# Reading the interface of a minibinder on a PIN-family toxin

The surface this binder covers is mostly helical: a patch of leucine, isoleucine and alanine side chains, bordered by glutamates and a short serine-containing loop. It belongs to a putative PIN-family toxin from a Chloroflexota toxin-antitoxin system.

Target sequence: MPEPKPQGFLDSNVIFSGIYSSKGAPAVILERFIEGKLMVVVSQQVLDEVIRTIKEKLPEALPALRKLLVNAPPEIRKDPTPEEVKHWSGLLDIGDAAILAAAVAAQPDYFVTGDRHFIENPEIVKKAGLQIVTPAQFLEAWAREVGHDERK

Starting binder, 71 residues: MSKALWIIRAIHIYPAAQDRPEEELRRELFRLYLEYRAGSREPSEEERERYYREFAEFMRPMFEALRRRRQ

Modelled complex:
């Protein structure tokens, strides 16, 4: 069977950055997702946080964002249970714990975040059992998979 | 160009729009809308007028918000 497209669970701030600015890896990720070239996974809590942040920082774009979500819906996975969140409570504050718990529960190919608390903490990386990457690293991984396919 | 791709490009233009004339923004965004609706095909005059009405309705809240922000 052919290898499926890379699936990234995106941190809410990655999604917000990609909506707010056309520059940088987050924007490229959203465009590739819209083009069907990579897969994006989120929890409902991540989507709610993105919408809340847009209401605060870019409210004029909210009608367009809602139409974008209708026209290019990400895959939505279950929010983590309180027990799953509590698993991380000693290592992360409640907000970060909820995001990471959702990512672990979703079992994506990558958890995509710009937050060094996730990326640079060996205990979190080991315990999560996920590939935790920056937006730029996610695009590099995607590019390697495209390059591999082209060599064949 | 897909509808979703046009929408995100419209959102991206908006934050950079603070000092640009509204008519310039409208022309740029409508040109992109035509790319979505007609691709490389030259739309008829009737089609172009219809596409502009669709575009204008979609953009109304964003342009209203832009005007309020500039006050």
């Amino acid at each position: 069977m052919p290898e499926p497209k890379p699936q990234g669970f995106l941190d809410s701030n990655v999604i917000f950055s990609g909506i707010y600015s056309s520059k940088g890896a987050p924007a490229v990720i959203l465009e590739r997702f819209i083009e069907g070239k990579l897969m994006v996974v989120v929890s409902q809590q991540v989507l709610d946080e993105v919408i809340r942040t847009i209401k605060e920082k870019l409210p004029e774009a909210l009608p367009a964002l809602r139409k974008l979500l209708v026209n290019a819906p990400p895959e939505i996975r279950k929010d983590p249970t309180p027990e799953e969140v509590k698993h991380w409570s000693g290592l992360l504050d409640i907000g970060d714990a909820a995001i990471l718990a959702a990512a672990v529960a979703a079992q994506p190919d990558y958890f995509v975040t710009g937050d060094r608390h996730f990326i640079e903490n060996p205990e979190i990386v080991k315990k999560a059992g996920l590939q935790i990457v920056t937006p730029a690293q996610f695009l590099e991984a995607w590019a390697r998979e495209v390059g591999h396919d082209e060599r064949k | 160009m897909s509808k979703a791709l046009w929408i995100i490009r419209a959102i991206h233009i908006y934050p950079a729009a603070q000092d640009r004339p509204e008519e310039e923004l409208r022309r740029e965004l409508f040109r992109l809308y035509l790319e979505y609706r007609a691709g490389s095909r030259e739309p008829s005059e009737e089609e172009r007028e219809r596409y502009y009405r669709e575009f204008a309705e979609f953009m109304r809240p964003m342009f209203e918000a832009l005007r309020r922000r500039r006050q």

The binder lays helix 1 across the patch, with helix 3 alongside. Every structure here, and every gain, loss or tie, is a computed estimate rather than a measurement. Mutations always refer to the binder, and each design is built on and compared with the incumbent, the best design so far.

## I7V/F58I

I7V/F58I is expected to be a much weaker binder than the starting design. Binder I7 and F58 both rest on target A64 and K67, and I7 also reaches L68. With both shortened, no reliable bound structure emerges. Their shared patch probably ends up underfilled, though neither mutation can be blamed individually.

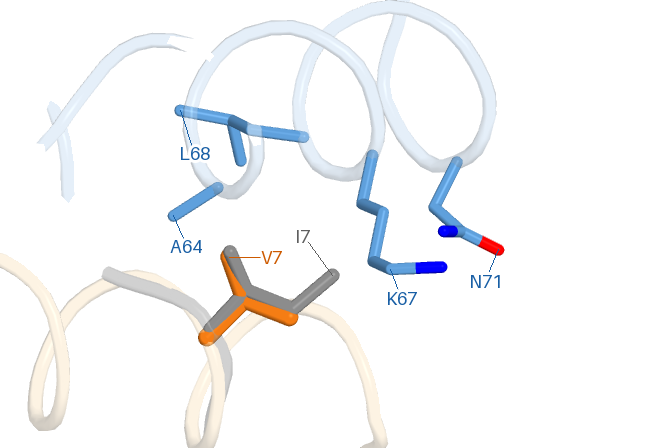
I7V beside target A64, K67, L68 and N71, with the old side chain gray, the new one orange and target residues blue. Throughout, dashed lines are the polar contacts of just the one model drawn; only those that persist from model to model count as bonds in the text.

## K3N/A4L

K3N/A4L is a far poorer predicted binder. Originally, binder K3 leans on target N71 and A4 sits against I34 and N71; the mutant's placement is uncertain. Losing lysine's reach or crowding the alanine site could each contribute.

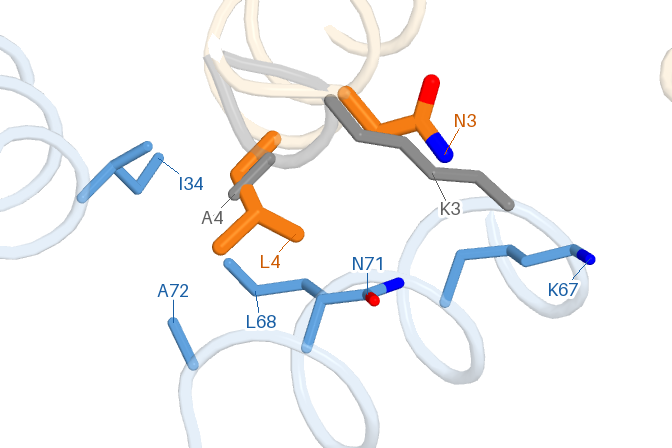
K3N/A4L near target I34, K67, L68, N71 and A72.

## R20M

With R20M, predicted binding is about the same. Neither arginine nor methionine at this binder loop position keeps steady contact with the target, which fits the tie. The starting design remains the incumbent.

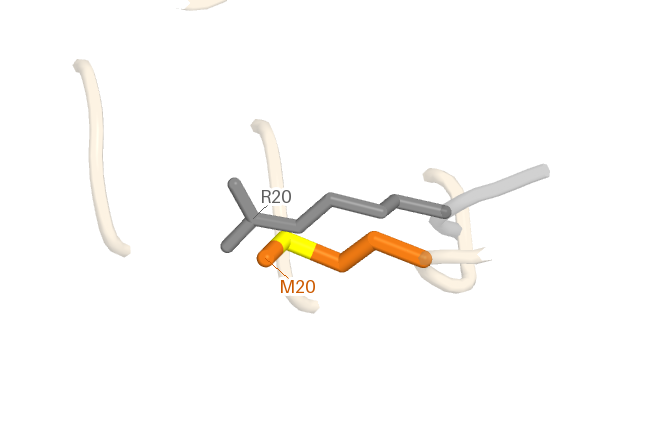
R20M, with no target residue near enough to draw.

## L5F/H12D

The L5F/H12D design is expected to be a much weaker binder. Binder L5 lies against target E31, while H12 hydrogen-bonds to the backbone of target G18 and touches I19, S21 and S22. The mutant has no dependable docking. Aspartate cannot normally donate a hydrogen bond to a backbone carbonyl, but the bulkier phenylalanine may also matter.

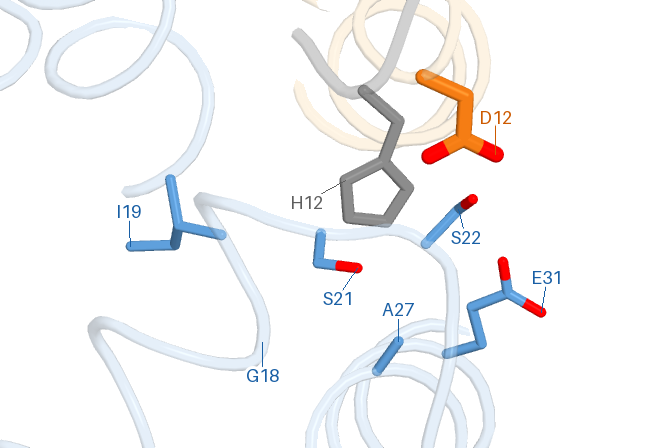
H12D overlaid on the incumbent's pose, near target G18, I19, S21, S22 and E31.

## H12T

H12T is a much poorer predicted binder, and its position on the target is unresolved. Threonine can hydrogen-bond, but it is probably too short to reach the target's G18 backbone as histidine does.

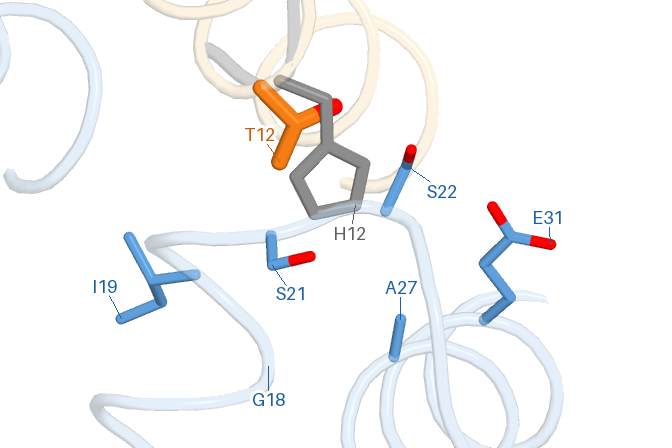
H12T modelled on the incumbent's pose, facing target G18, I19, S21 and S22.

## P61W

P61W is expected to be a far weaker binder. Binder P61, in helix 3, only grazes target P63, and the tryptophan version finds no convincing pose. So light a contact explains little; the large ring may crowd the interface or disturb the helix.

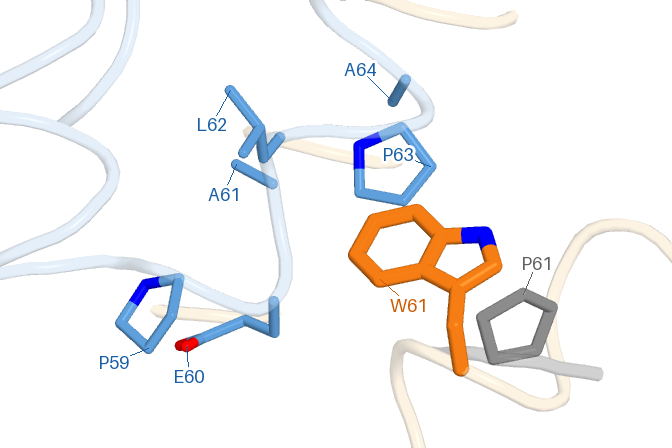
P61W beside the target stretch from P59 to A64.

## I11P

I11P gives a much poorer predicted binder with no trustworthy placement. Binder I11 covers target A64 from within helix 1. Proline removes that hydrophobic reach and a backbone hydrogen-bond donor, probably distorting the main contact helix.

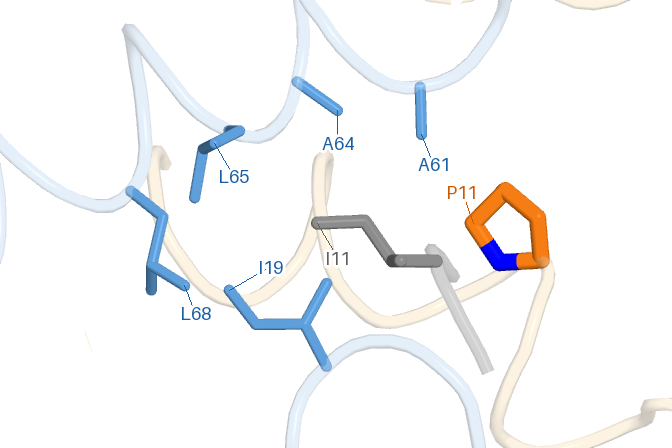
I11P superimposed on the incumbent's pose, near target I19, A61, A64 and L68.

## I8L

I8L is expected to be a stronger binder and becomes the incumbent. Isoleucine here touches target L30, I34 and L68. Leucine keeps L30 and I34 but gives up L68, while binder I7 picks up target N71. Leucine branches farther from the backbone and favors helices more, so the benefit may lie in shape or helix stability.

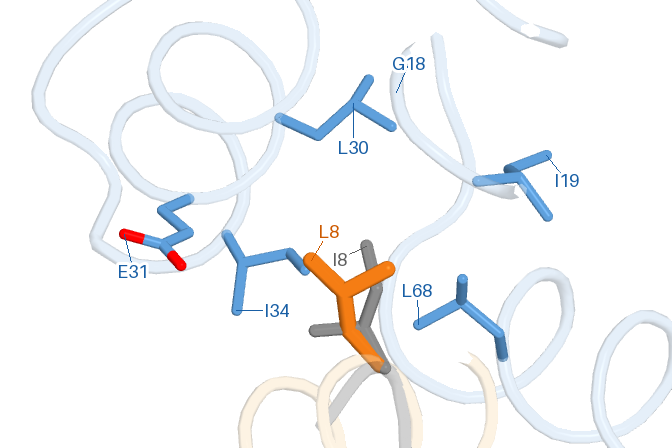
I8L among target I19, L30, I34 and L68.

## M62F

M62F leaves predicted binding essentially unchanged. Binder M62 touches target A64, whereas phenylalanine rests against E60, and binder Y14 gains target L58 and A64. The rearrangement brings no clear advantage, so the I8L design stays.

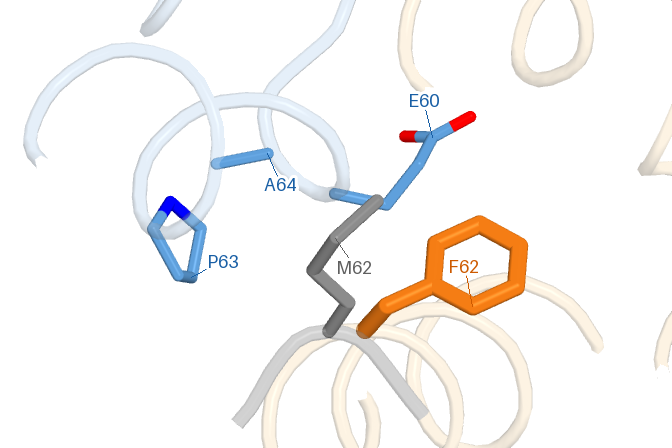
M62F next to target E60, P63 and A64.

## D19E/M62F

D19E/M62F is a better predicted binder, and both mutations are carried forward. Binder F62 again trades target A64 for E60, and Y14 again gains L58 and A64. Binder I7 loses target N71, and R69 loses P59.

Binder loop position 19 has no steady target contact as either aspartate or glutamate. Since M62F alone is neutral, D19E appears to contribute, perhaps through loop shape or only in combination, but the contacts do not show how.

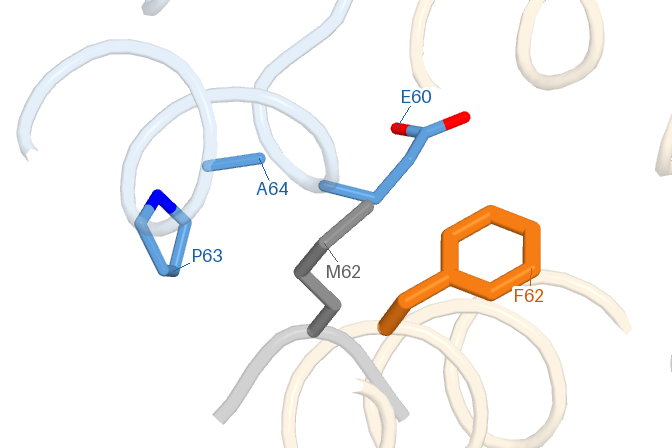
The M62F half of D19E/M62F, beside target E60, P63 and A64.

## Y14R

Y14R is expected to be a much weaker binder. Binder Y14 spreads over target L58, E60, A61 and A64. Arginine keeps L58 and E60 and hydrogen-bonds to the target's Y20 backbone, but drops both alanines. Binder I7 regains target N71, while P15 loses Y20 and L58, and F62 loses E60. The new bond apparently cannot replace the packing around the aromatic ring.

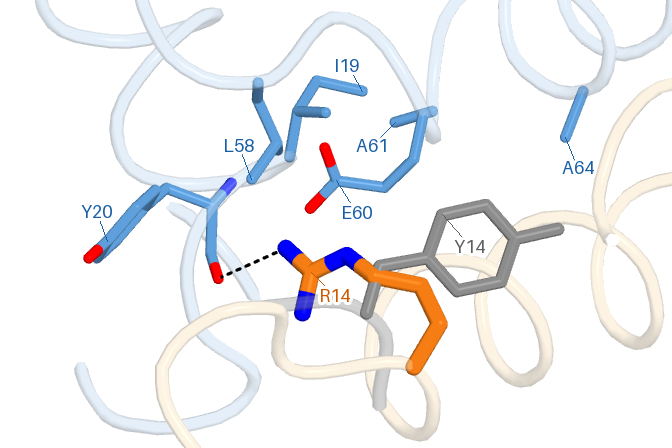
Y14R among target Y20, L58, E60, A61 and A64.

## L5D

L5D is a far poorer predicted binder, with no well-defined complex. Binder L5 lies along target E31, with E35 nearby. Aspartate removes nonpolar surface and brings negative charge toward these glutamates, so repulsion is a plausible cause.

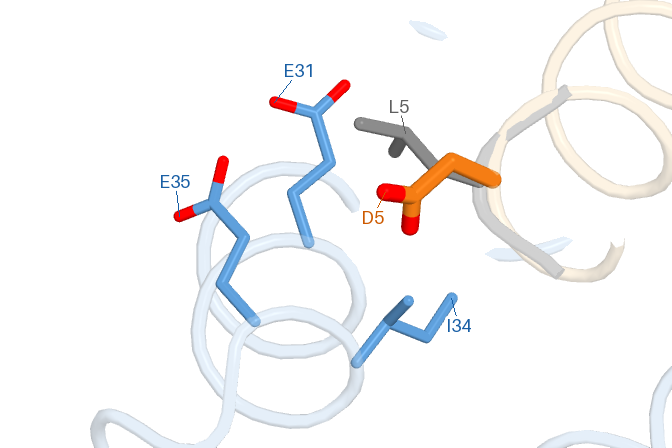
L5D placed on the incumbent's pose, near target E31, I34 and E35.

## S2G

The S2G mutant is expected to be a much weaker binder. Binder S2 just brushes target I34; glycine has no steady contact, and binder F62 loses target E60. These small changes hardly explain the drop. Serine often caps the start of a helix, so glycine may loosen helix 1.

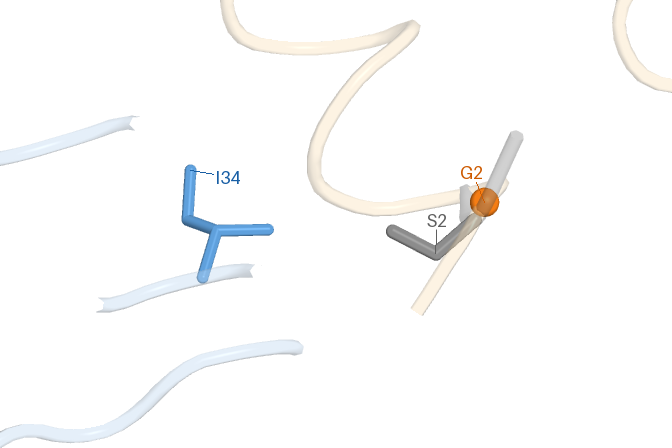
S2G near target I34.

## P15K

P15K is a better predicted binder and takes over as incumbent. Proline touches target Y20 and L58, while lysine keeps only Y20. Nearby, binder H12 swaps packing on target I19 for a hydrogen bond to its backbone. Binder Y14 gains a hydrogen bond to target E60 while releasing L58 and A61, and binder P61 now meets E60. Removing proline may let helix 1 settle into better hydrogen-bonding geometry.

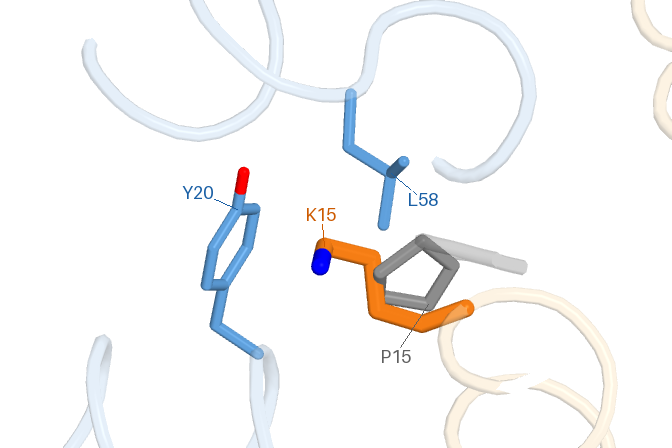
P15K beside target Y20 and L58.

## A4L

On its own, A4L is expected to be a weaker binder. Leucine keeps alanine's contacts with target I34 and N71 and adds L68 and A72. Binder Y14 regains target L58, but K3 loses N71. Despite touching more of the target, the larger side chain may be nudging the helix out of place.

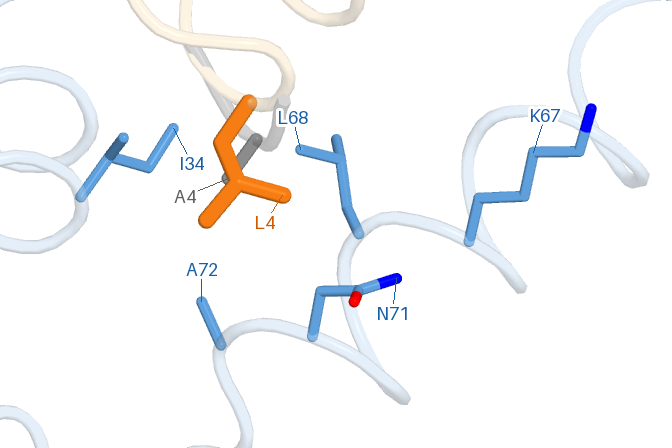
A4L among target I34, L68, N71 and A72.

## H12A/K15I

H12A/K15I is a much poorer predicted binder and cannot be placed with confidence. Alanine has no side-chain group to replace binder H12's hydrogen bonds to the backbone of target G18, I19 and S21. That is the likely problem, though isoleucine also replaces the lysine resting on target Y20.

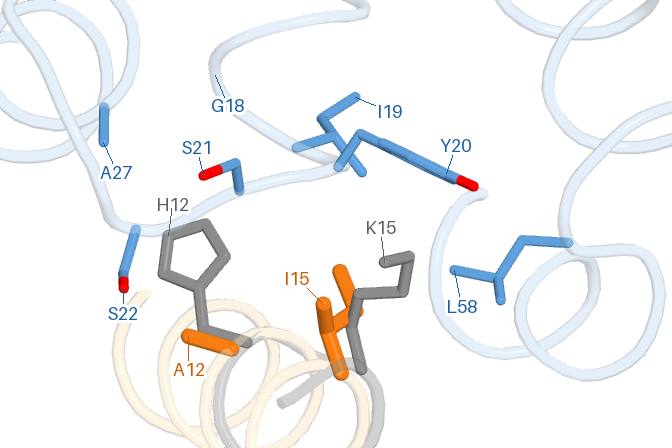
H12A/K15I laid over the incumbent's pose, near target G18, I19, Y20, S21 and L58.

## H12Q

H12Q is expected to be a far weaker binder. Glutamine still hydrogen-bonds to the backbone of target G18 and S21 and touches S21 and S22, but misses the I19 bond. Binder L8 gains target I19 and L68, Y14 gains L58, and P61 loses E60. With so much retained, the contacts only partly explain the drop; histidine's rigid ring may fit the loop better.

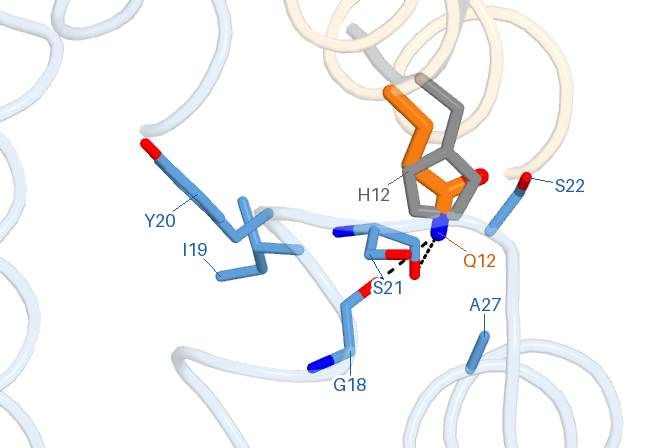
H12Q facing target G18, I19, S21 and S22.

## H12R

H12R is an equally good predicted binder, or nearly so, and the incumbent stays. Like glutamine, arginine keeps the bonds to target G18 and S21, loses the I19 bond, and comes with the same new contacts for binder L8 and Y14. It also reaches target A27, by packing and a backbone hydrogen bond, and forms a salt bridge with E31. These additions plausibly make up for losing the ring.

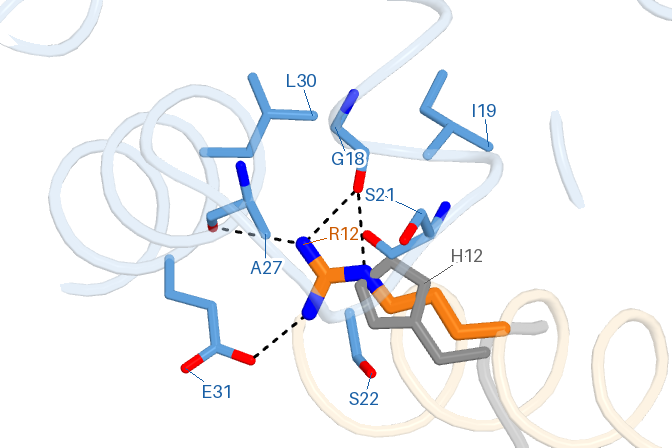
H12R among target G18, S21, S22, A27 and E31.

## What this target wants

The best design carries I8L/P15K/D19E/M62F. It is expected to be a much stronger binder than the start, and its interface is confidently predicted.

Final sequence: MSKALWILRAIHIYKAAQERPEEELRRELFRLYLEYRAGSREPSEEERERYYREFAEFMRPFFEALRRRRQ

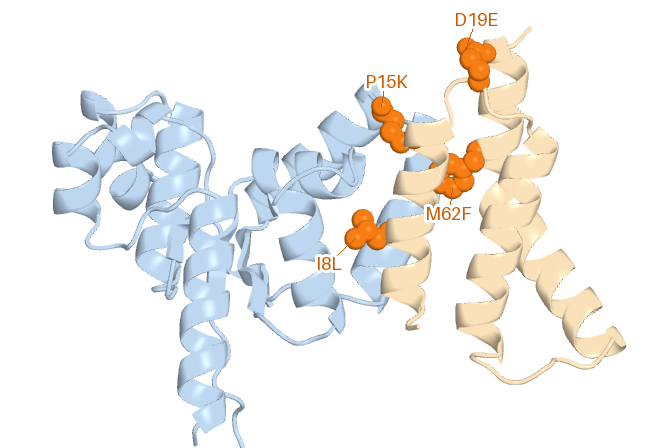
The final complex, target pale blue and binder pale orange, with side chains changed from the start as orange spheres.

The predictions favor a hydrophobic face on binder helix 1: a small A4 against target I34 and N71, I7 on A64, K67 and L68, L8 on L30 and I34, and I11 on I19, A61 and A64. From helix 3, aromatic F58 and F62 share the target surface around A64.

At the edges, binder position 12 does best with histidine or arginine bonding to the target backbone around G18 and S21. Lysine is preferred to proline at binder position 15, beside target Y20. Target E60 receives a hydrogen bond from binder Y14 and a salt bridge from R69, while target E31 meets binder L5 and pairs with R9; neither of those arginines is tested by mutation.

The predictions argue against extra bulk at binder positions 4 and 61, aspartate at 5, proline at 11, short side chains or glutamine at 12, arginine at 14, and shrinking 7 and 58 together. They also favor keeping binder S2 and E19, which matter in the models despite making little or no contact.